The surface to be bound here is mostly helical and strongly acidic. Several glutamates and an aspartate surround a few less polar footholds: an isoleucine, a proline, a tyrosine and the ring of a histidine. A binder needs to bury apolar surface on those footholds while answering the acidic groups with positive charge or hydrogen bonds. The target is NADPH-dependent 1-acyldihydroxyacetone phosphate reductase from an Agaricomycetes fungus, and the sequence shown may be only one domain of it. The binder is a nanobody. All structures and outcomes below are computed, not measured: they come from predicted complexes judged at the binding interface.

Target sequence: MVTSPKVVLITGCSKGGIGFSLCEEFASQGCKVYATARKLESMEGFAHENIEQLKLDVTSDEDVHEVISTVIEREGRIDVVVNNAGAACMGPLIDISMDDIRRTYETNTFSIIRMAKAIIPYMAARKSGTIVNIGSVVGETPTPWSGVYASTKSAWSSSVRAL
Starting nanobody sequence: QVKLEESGGGLVQAGGSLRLSCAASGSTDNIFKMGWFRQAPGKEREFVADILILTDYTYYADSVKGRFTIYRDNYKNTVYLQMNSLKPEDTAVYYCNARVMGGGKQYWGQGTQVTVSS

Predicted starting complex, target first:
């Protein structure tokens, strides 16, 4: 009997980034991968057929629930979620607008919570699942010009195992 | 197999309210989303509202947002559509829809008529 492949959903999968490379690695290991980014055209060039592409704005509750429901409708399960989407907010802290700070936190920190709230009920129903949060070296090494970015990544640099 | 039974349709004056119900029976364990579509004469079936069963997250078409509310009973396989401030443009056959985890399978009810007089 052939077991079904693990289903992996990855955010922030634009070509040239870590998310794109993670999609290739999970796919090479036999997983069914759902690669996501704000723009589908940023994800062209995957080498594996078991990578599906979906548009996702991680700052939108509607998009997050819709993408997760699409994967559940197609696959019946999500085994791994990798939160990789991120934005940078660079510059002296006094010069950065409150709107830029909010946008950075929306992308880097609050999106992890949004994803977790949307996915954990499905993982809990199966009593199985893993949420991986991609951290940044910048978040662990403070610098004068990266303070906002560092604080958002440091808040979520640990992995959370689902129920 | 899943069977969907709608009720609550009827004739109502503009500005009035109706509540539609959709009861799911049969093999309901894998239903993850339920909702409503409507079809007016001579038009394509259009989305109205749906709800994700495990999260209770709701979606609404722009044309009904703020007037319609979808909700469900946690102890029953029943979804409700509360329709307030009804307009003649809301006149249609309303269909319940259920979507199942895995494989993209979905089920439709037989429909219930809603008629809004001016």
């Amino acid at each position: 009997m052939v077991t079904s492949p693990k289903v992996v959903l990855i955010t922030g999968c634009s070509k040239g980034g870590i998310g794109f490379s993670l999609c290739e690695e999970f796919a090479s290991q036999g997983c069914k991968v759902y690669a996501t980014a704000r723009k589908l055209e940023s994800m062209e060039g995957f080498a594996h057929e078991n990578i599906e592409q979906l548009k996702l704005d991680v700052t939108s509750d509607e998009d997050v629930h819709e993408v997760i429901s699409t994967v559940i409708e197609r696959e019946g399960r999500i085994d791994v979620v990798v939160n990789n989407a991120g934005a940078a907010c660079m510059g002296p802290l006094i010069d950065i607008s409150m709107d830029d700070i909010r946008r950075t936190y929306e992308t880097n920190t609050f999106s992890i919570i949004r994803m977790a709230k949307a996915i954990i009920p499905y993982m809990a129903a199966r009593k199985s699942g893993t949420i991986v949060n991609i951290g940044s070296v910048v978040g662990e090494t403070p610098t004068p010009w990266s303070g906002v970015y560092a604080s958002t990544k440091s808040a979520w640099s640990s992995s959370v195992r689902a129920l | 197999q899943v069977k969907l039974e709608e009720s609550g349709g009827g004739l109502v004056q503009a500005g009035g309210s109706l509540r539609l119900s959709c009861a799911a029976s049969g093999s309901t364990d894998n239903i993850f989303k339920m909702g409503w579509f409507r079809q007016a004469p001579g038009k394509e079936r259009e989305f109205v509202a749906d709800i994700l069963i495990l999260t209770d997250y709701t979606y609404y078409a722009d044309s009904v947002k703020g007037r319609f509310t979808i909700y469900r009973d946690n102890y029953k396989n029943t979804v409700y559509l509360q329709m307030n401030s009804l307009k003649p443009e809301d006149t249609a056959v309303y269909y319940c829809n259920a979507r199942v985890m895995g494989g993209g399978k979905q089920y439709w009810g037989q429909g219930t008529q809603v008629t809004v007089s001016s």

Numbering runs sequentially along each chain, so it does not follow antibody schemes. In the starting nanobody, Phe32 of CDR1 packs on target Ser69, Ile72 and Glu73. In CDR2, Leu52 and Tyr57 sit near target His65, Leu54 covers target Pro121 and Tyr122, and Tyr59 hydrogen-bonds to the backbone of target Glu66. In CDR3, Arg99 forms a salt bridge with target Glu73, Met101 packs on target Ile72, Gly76 and Tyr122, and Gly102, Gly103 and Gly104 pair backbone to backbone with the target's 72–74 stretch. This nanobody is the first incumbent.

The first design carries Tyr57Val in CDR2. Tyr57 packs on target Asp61, Glu62 and His65, and its side chain hydrogen-bonds to the backbone of Glu62. The mutation is predicted to weaken binding by a large margin, and the incumbent stays. The model finds no reliable placement for the variant, so its contacts cannot be read. Valine is smaller and has no polar group to replace the tyrosine's hydrogen bond, which probably explains the loss.

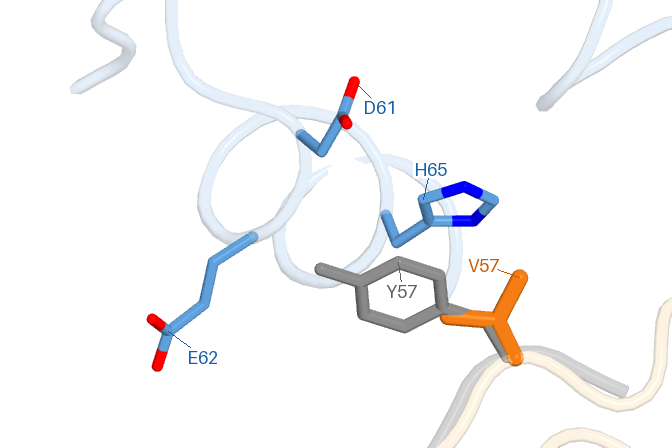
Tyr57Val, with the old tyrosine in gray and the new valine in orange, laid onto the earlier design's pose beside target Asp61, Glu62 and His65 in blue. Throughout, dashed lines are the polar contacts of just the one model drawn; the text follows the consensus of the predictions, so the two can differ.

The next design tests Arg99Asp in CDR3, where the arginine forms its salt bridge with target Glu73. Computed binding goes down sharply, and the incumbent is kept. Again the predicted complex is too uncertain to interpret contact by contact. The likely reason is charge: aspartate puts a negative group where the target already has one.

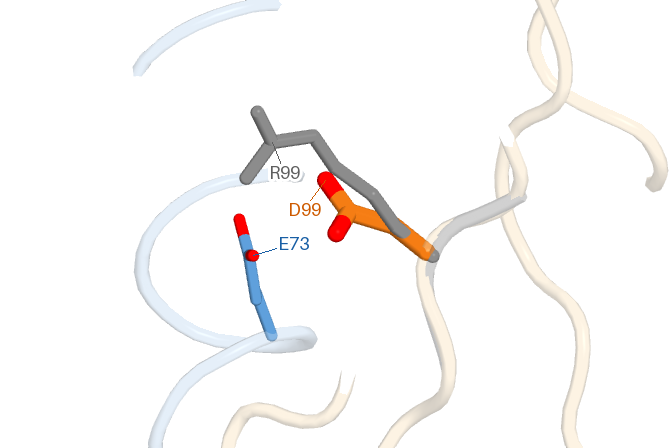
Arg99Asp laid onto the earlier design's pose, with target Glu73.

Phe32Tyr+Leu52Ser changes two loops at once. Phe32 packs on target Ser69, Ile72 and Glu73, while Leu52 in CDR2 packs on His65 and Ser69. The pair comes out far behind in the prediction, so neither mutation is carried forward. No trustworthy pose emerges. Serine offers much less apolar surface than leucine, which may contribute, but the two effects cannot be separated here.

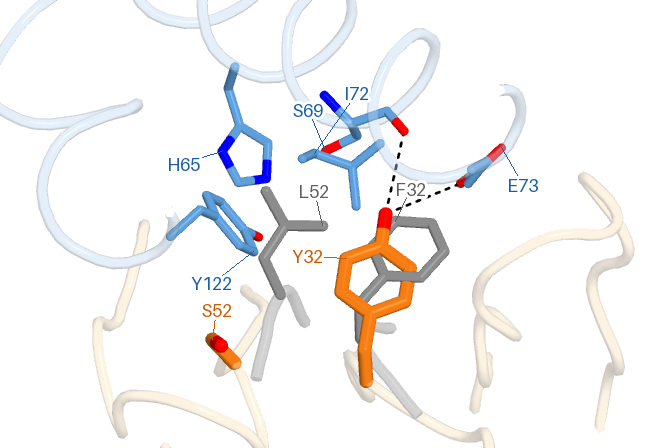
Phe32Tyr+Leu52Ser near target His65, Ser69, Ile72, Glu73 and Tyr122.

Leu54Ile+Gly103Tyr joins CDR2 to CDR3. Leu54 packs on target Pro121 and Tyr122, and Gly103 makes backbone hydrogen bonds with Glu73 and Arg74. This design is predicted to bind worse, and the incumbent remains in place. The whole pose moves: Ile54 has only a glancing contact with target Ala125, Tyr103 keeps the backbone pairing with Glu73 alone, and Thr55 no longer packs on His65 or Pro121. New contacts from Phe32 and Lys33 do not make up the difference. A bulky side chain in place of glycine may disturb the close backbone pairing, though the isoleucine could share the blame.

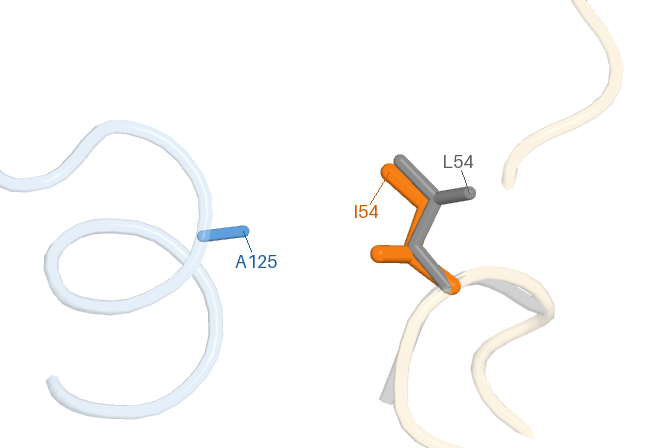
Leu54Ile, with the old binder laid onto the new pose, near target Ala125.

Arg99Val returns to the salt bridge with target Glu73, this time with an uncharged replacement. The mutation is predicted to be deleterious, and the incumbent holds. Val99 still packs on Glu73, and Lys33 picks up a salt bridge with the same glutamate. That substitute does not restore the predicted binding, perhaps because valine itself has no charge to offer an acidic partner.

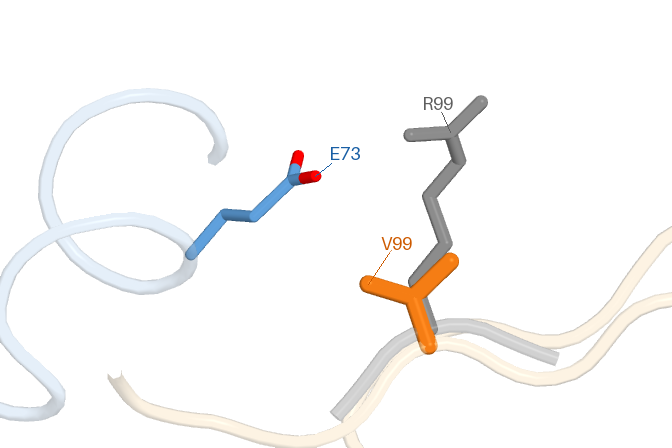
Arg99Val beside target Glu73.

Arg99Val+Val100Leu adds a neighboring change. Arg99 holds the Glu73 salt bridge, and Val100 only grazes the same residue. Computed binding falls far below that of the incumbent, which is retained. Val99 packs on Glu73 and Leu100 touches it as lightly as valine did, while CDR2 loses packing from Leu52 on Ser69, Thr55 on His65 and Tyr57 on Glu62. The drop is larger than with Arg99Val alone, which suggests that the extra leucine adds to the harm, although its own contact does not show how.

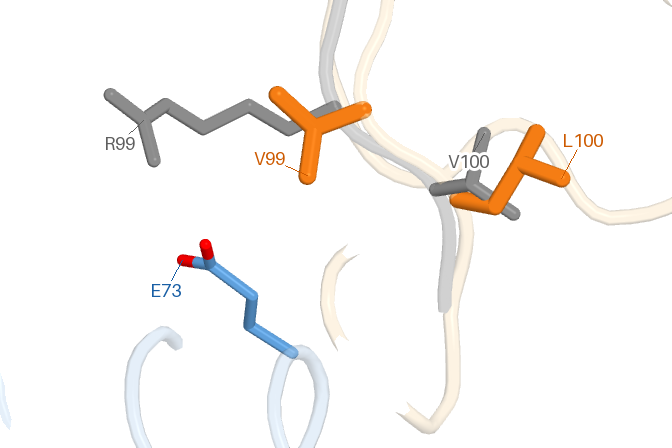
Arg99Val+Val100Leu beside target Glu73.

Thr55Asp alters the part of CDR2 where threonine packs on target His65 and Pro121. This design is predicted to strengthen binding and becomes the new incumbent. Asp55 makes only light contact with His65, Lys117 and Pro121. Phe32 now also packs on Tyr122 and Arg99 on Glu73, while Leu52 loses Ser69 and Tyr57 loses its packing on Asp61 and Glu62. A negative charge near the basic Lys117 is a plausible source of the gain, though the contacts do not settle it.

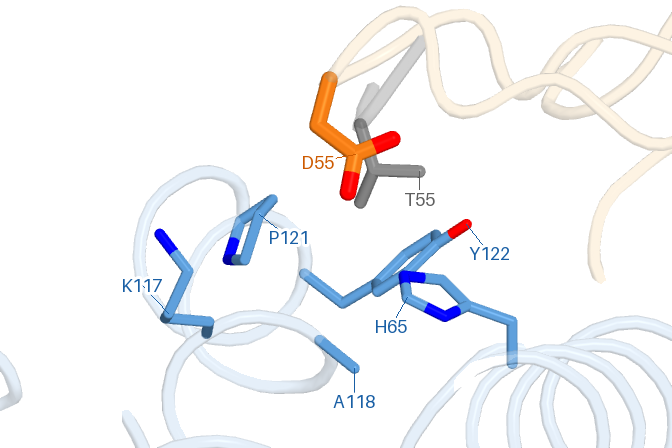
Thr55Asp near target His65, Lys117, Ala118, Pro121 and Tyr122.

Built on that incumbent, Leu52Phe enlarges a CDR2 side chain that now packs only on target His65. It comes out ahead in the prediction and is carried forward. Phe52 packs on both His65 and Ser69, Lys33 gains a hydrogen bond to Ser69, and Tyr57 recovers its packing on Asp61 and its hydrogen bond to the backbone of Glu62. Phe32 gives up Tyr122. The larger aromatic ring probably covers more of the surface around His65.

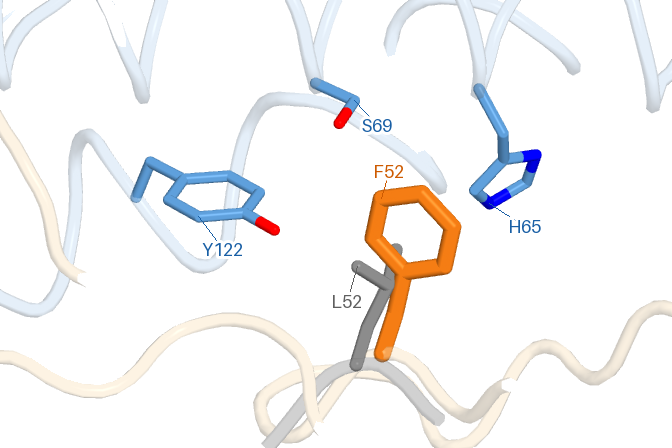
Leu52Phe near target His65, Ser69 and Tyr122.

Lys33Leu targets CDR1, where the lysine hydrogen-bonds to target Ser69. The mutation is predicted to be strongly deleterious, leaving the incumbent unchanged. The modelled complex is not firm enough to assign contacts. Leucine can neither form that hydrogen bond nor bring positive charge to an acidic surface, a likely cause of the loss.

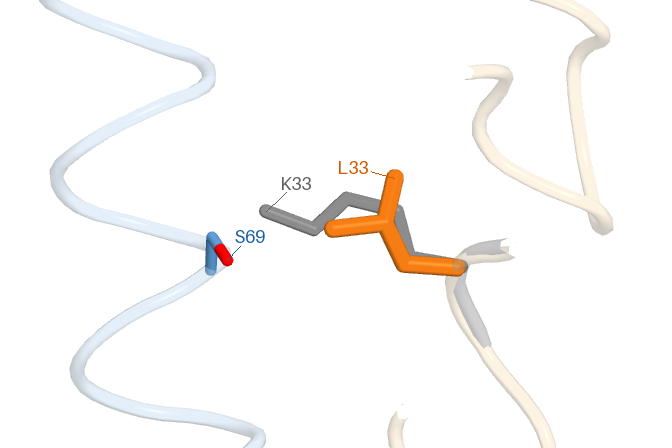
Lys33Leu laid onto the earlier design's pose, with target Ser69.

Phe32Lys swaps the CDR1 aromatic that packs on target Ser69, Ile72 and Glu73 for a charged chain. Predicted binding is much worse, and the incumbent stands. No dependable pose is available. Although Glu73 is nearby, a lysine's charge apparently cannot replace the apolar ring beside Ile72.

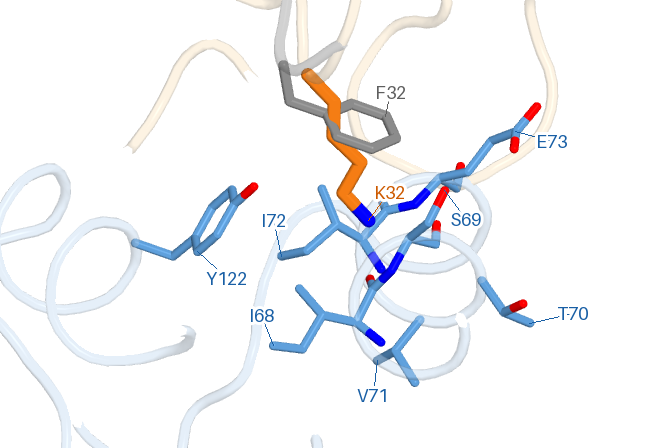
Phe32Lys laid onto the earlier design's pose, among target Ile68, Ser69, Thr70, Val71, Ile72, Glu73 and Tyr122.

Leu54Tyr changes the CDR2 residue that packs on target Pro121 and Tyr122. The mutation is predicted to be essentially neutral, so the incumbent is not replaced. Tyr54 packs on the same two residues, which suggests that this patch accepts either an aliphatic or an aromatic side chain.

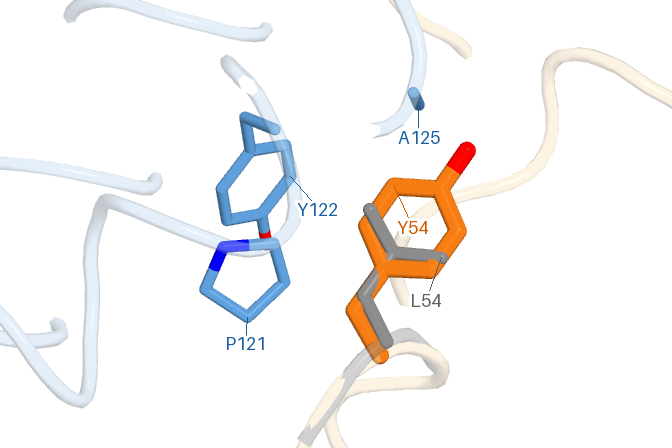
Leu54Tyr near target Pro121, Tyr122 and Ala125.

Tyr57Thr revisits the CDR2 tyrosine, which in the incumbent packs on target Asp61 and His65 and hydrogen-bonds to the backbone of Glu62. Computed binding drops heavily, and the incumbent survives. Thr57 makes no lasting contact with the target, and Phe52 loses Ser69 while Asp55 loses its hydrogen bond to His65. Arg99 gains a salt bridge with Glu66, but not enough to compensate. Threonine keeps a hydroxyl, yet is probably too small to do the tyrosine's work.

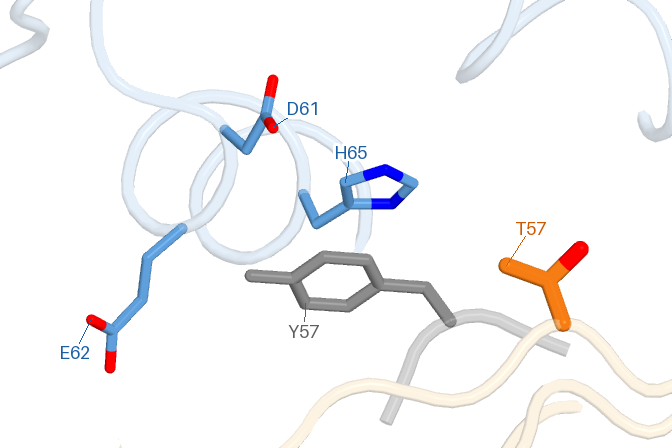
Tyr57Thr near target Asp61, Glu62 and His65.

Tyr57Glu puts an acid in place of the same tyrosine and its contacts with Asp61, Glu62 and His65. The design is predicted to bind far worse and is not adopted. Its pose is too poorly defined to list contacts. Negative charge beside Asp61 and Glu62 is likely to be repelled, and the aromatic ring is gone as well.

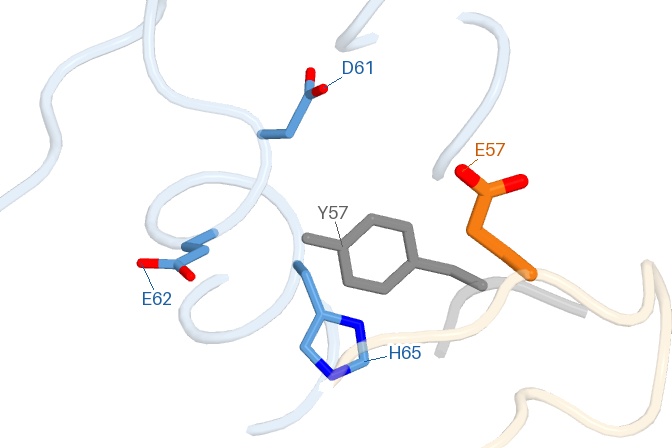
Tyr57Glu near target Asp61, Glu62 and His65.

Tyr57Lys tries the opposite charge against those same target residues. It too falls far behind in the prediction, and the incumbent continues. Lys57 does form a salt bridge with Asp61 and packs on His65, but the hydrogen bond to the backbone of Glu62 is missing. Charge complementarity alone therefore seems unable to replace a large aromatic side chain with a polar group.

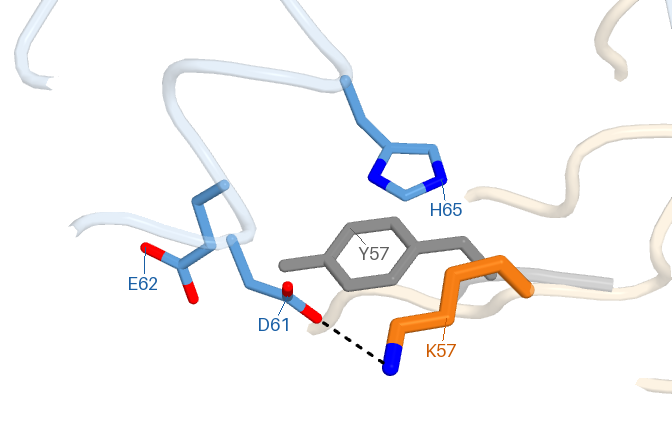
Tyr57Lys near target Asp61, Glu62 and His65.

Leu54Gln+Asp55Gly alters neighboring CDR2 residues: Leu54 packs on target Pro121 and Tyr122, and Asp55 hydrogen-bonds to His65. The pair is predicted to weaken binding greatly, and the incumbent is kept. Gln54 still packs on Pro121 and Tyr122 and adds Ala125, but Gly55 merely brushes Pro121. Phe52 loses Ser69, and Tyr57 loses both Asp61 and its hydrogen bond to Glu62. Glycine has no side chain to replace the aspartate's hydrogen bond, a probable factor, though the two mutations are not tested apart.

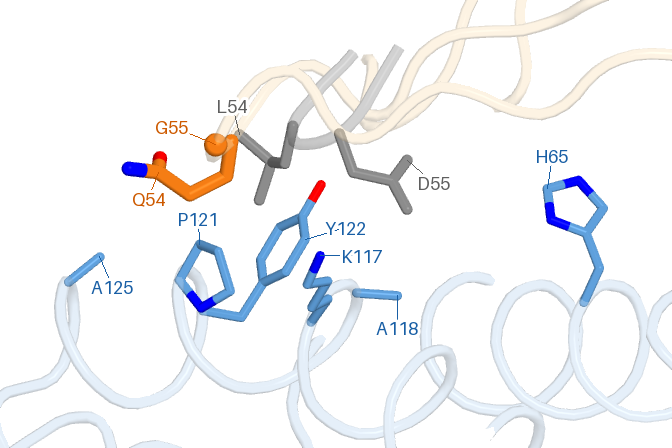
Leu54Gln+Asp55Gly near target His65, Lys117, Ala118, Pro121, Tyr122 and Ala125.

Asp56Gly+Tyr59Arg also changes CDR2. Asp56 has no steady contact with the target, while Tyr59 packs on and hydrogen-bonds to Glu62. Computed binding goes up, and both mutations enter the incumbent. Gly56 remains without a steady contact, Arg59 forms a salt bridge with Glu66, and Tyr57 gains packing on Glu62. Positive charge suits this acidic helix, but removing the negative Asp56 could also help, so the credit stays shared.

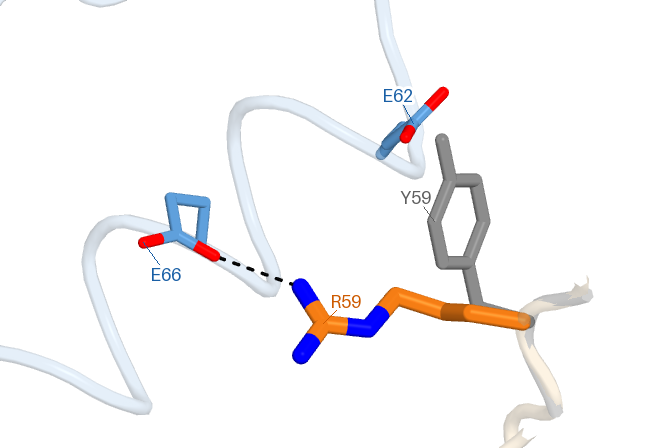
Tyr59Arg near target Glu62 and Glu66.

This last incumbent is the overall best. It combines Leu52Phe, Thr55Asp, Asp56Gly and Tyr59Arg, and is predicted to bind far better than the starting nanobody.

Final nanobody sequence: QVKLEESGGGLVQAGGSLRLSCAASGSTDNIFKMGWFRQAPGKEREFVADIFILDGYTRYADSVKGRFTIYRDNYKNTVYLQMNSLKPEDTAVYYCNARVMGGGKQYWGQGTQVTVSS

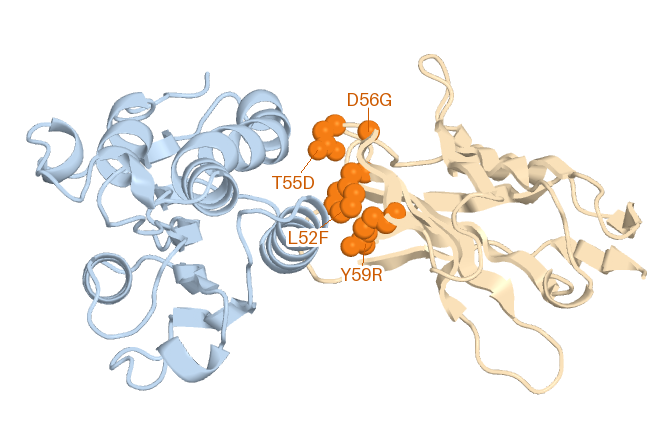
The whole final complex, with the target in pale blue, the nanobody in pale orange and the side chains that differ from the start as orange spheres.

The predictions favor a binder that matches both the apolar footholds and the acidic rim of this target. Position 57 is the least forgiving: tyrosine outperforms valine, threonine, glutamate and lysine, so it should stay large, aromatic and able to hydrogen-bond near target Asp61, Glu62 and His65. Position 52 favors phenylalanine over leucine against His65 and Ser69. Position 32 favors an apolar aromatic near Ile72; lysine fails clearly in the model, while tyrosine was tried only alongside Leu52Ser.

Positive charge is favored at position 99 opposite Glu73, and lysine at position 33 is preferred to leucine. Arginine at position 59 is promising opposite Glu66, although it arrived with Asp56Gly. Aspartate at position 55 is favored over threonine near His65 and Lys117, so negative charge is not unwelcome everywhere. Position 54 accepts leucine or tyrosine over Pro121 and Tyr122; isoleucine and glutamine appear only in weaker pairs and remain unresolved. The CDR3 glycines are best left alone, since their backbones pair with the target, though only Gly103 was changed, and never by itself. Above all, the predictions advise against placing acids opposite Glu73 or beside Asp61 and Glu62, and against trading the central aromatics for small or charged side chains.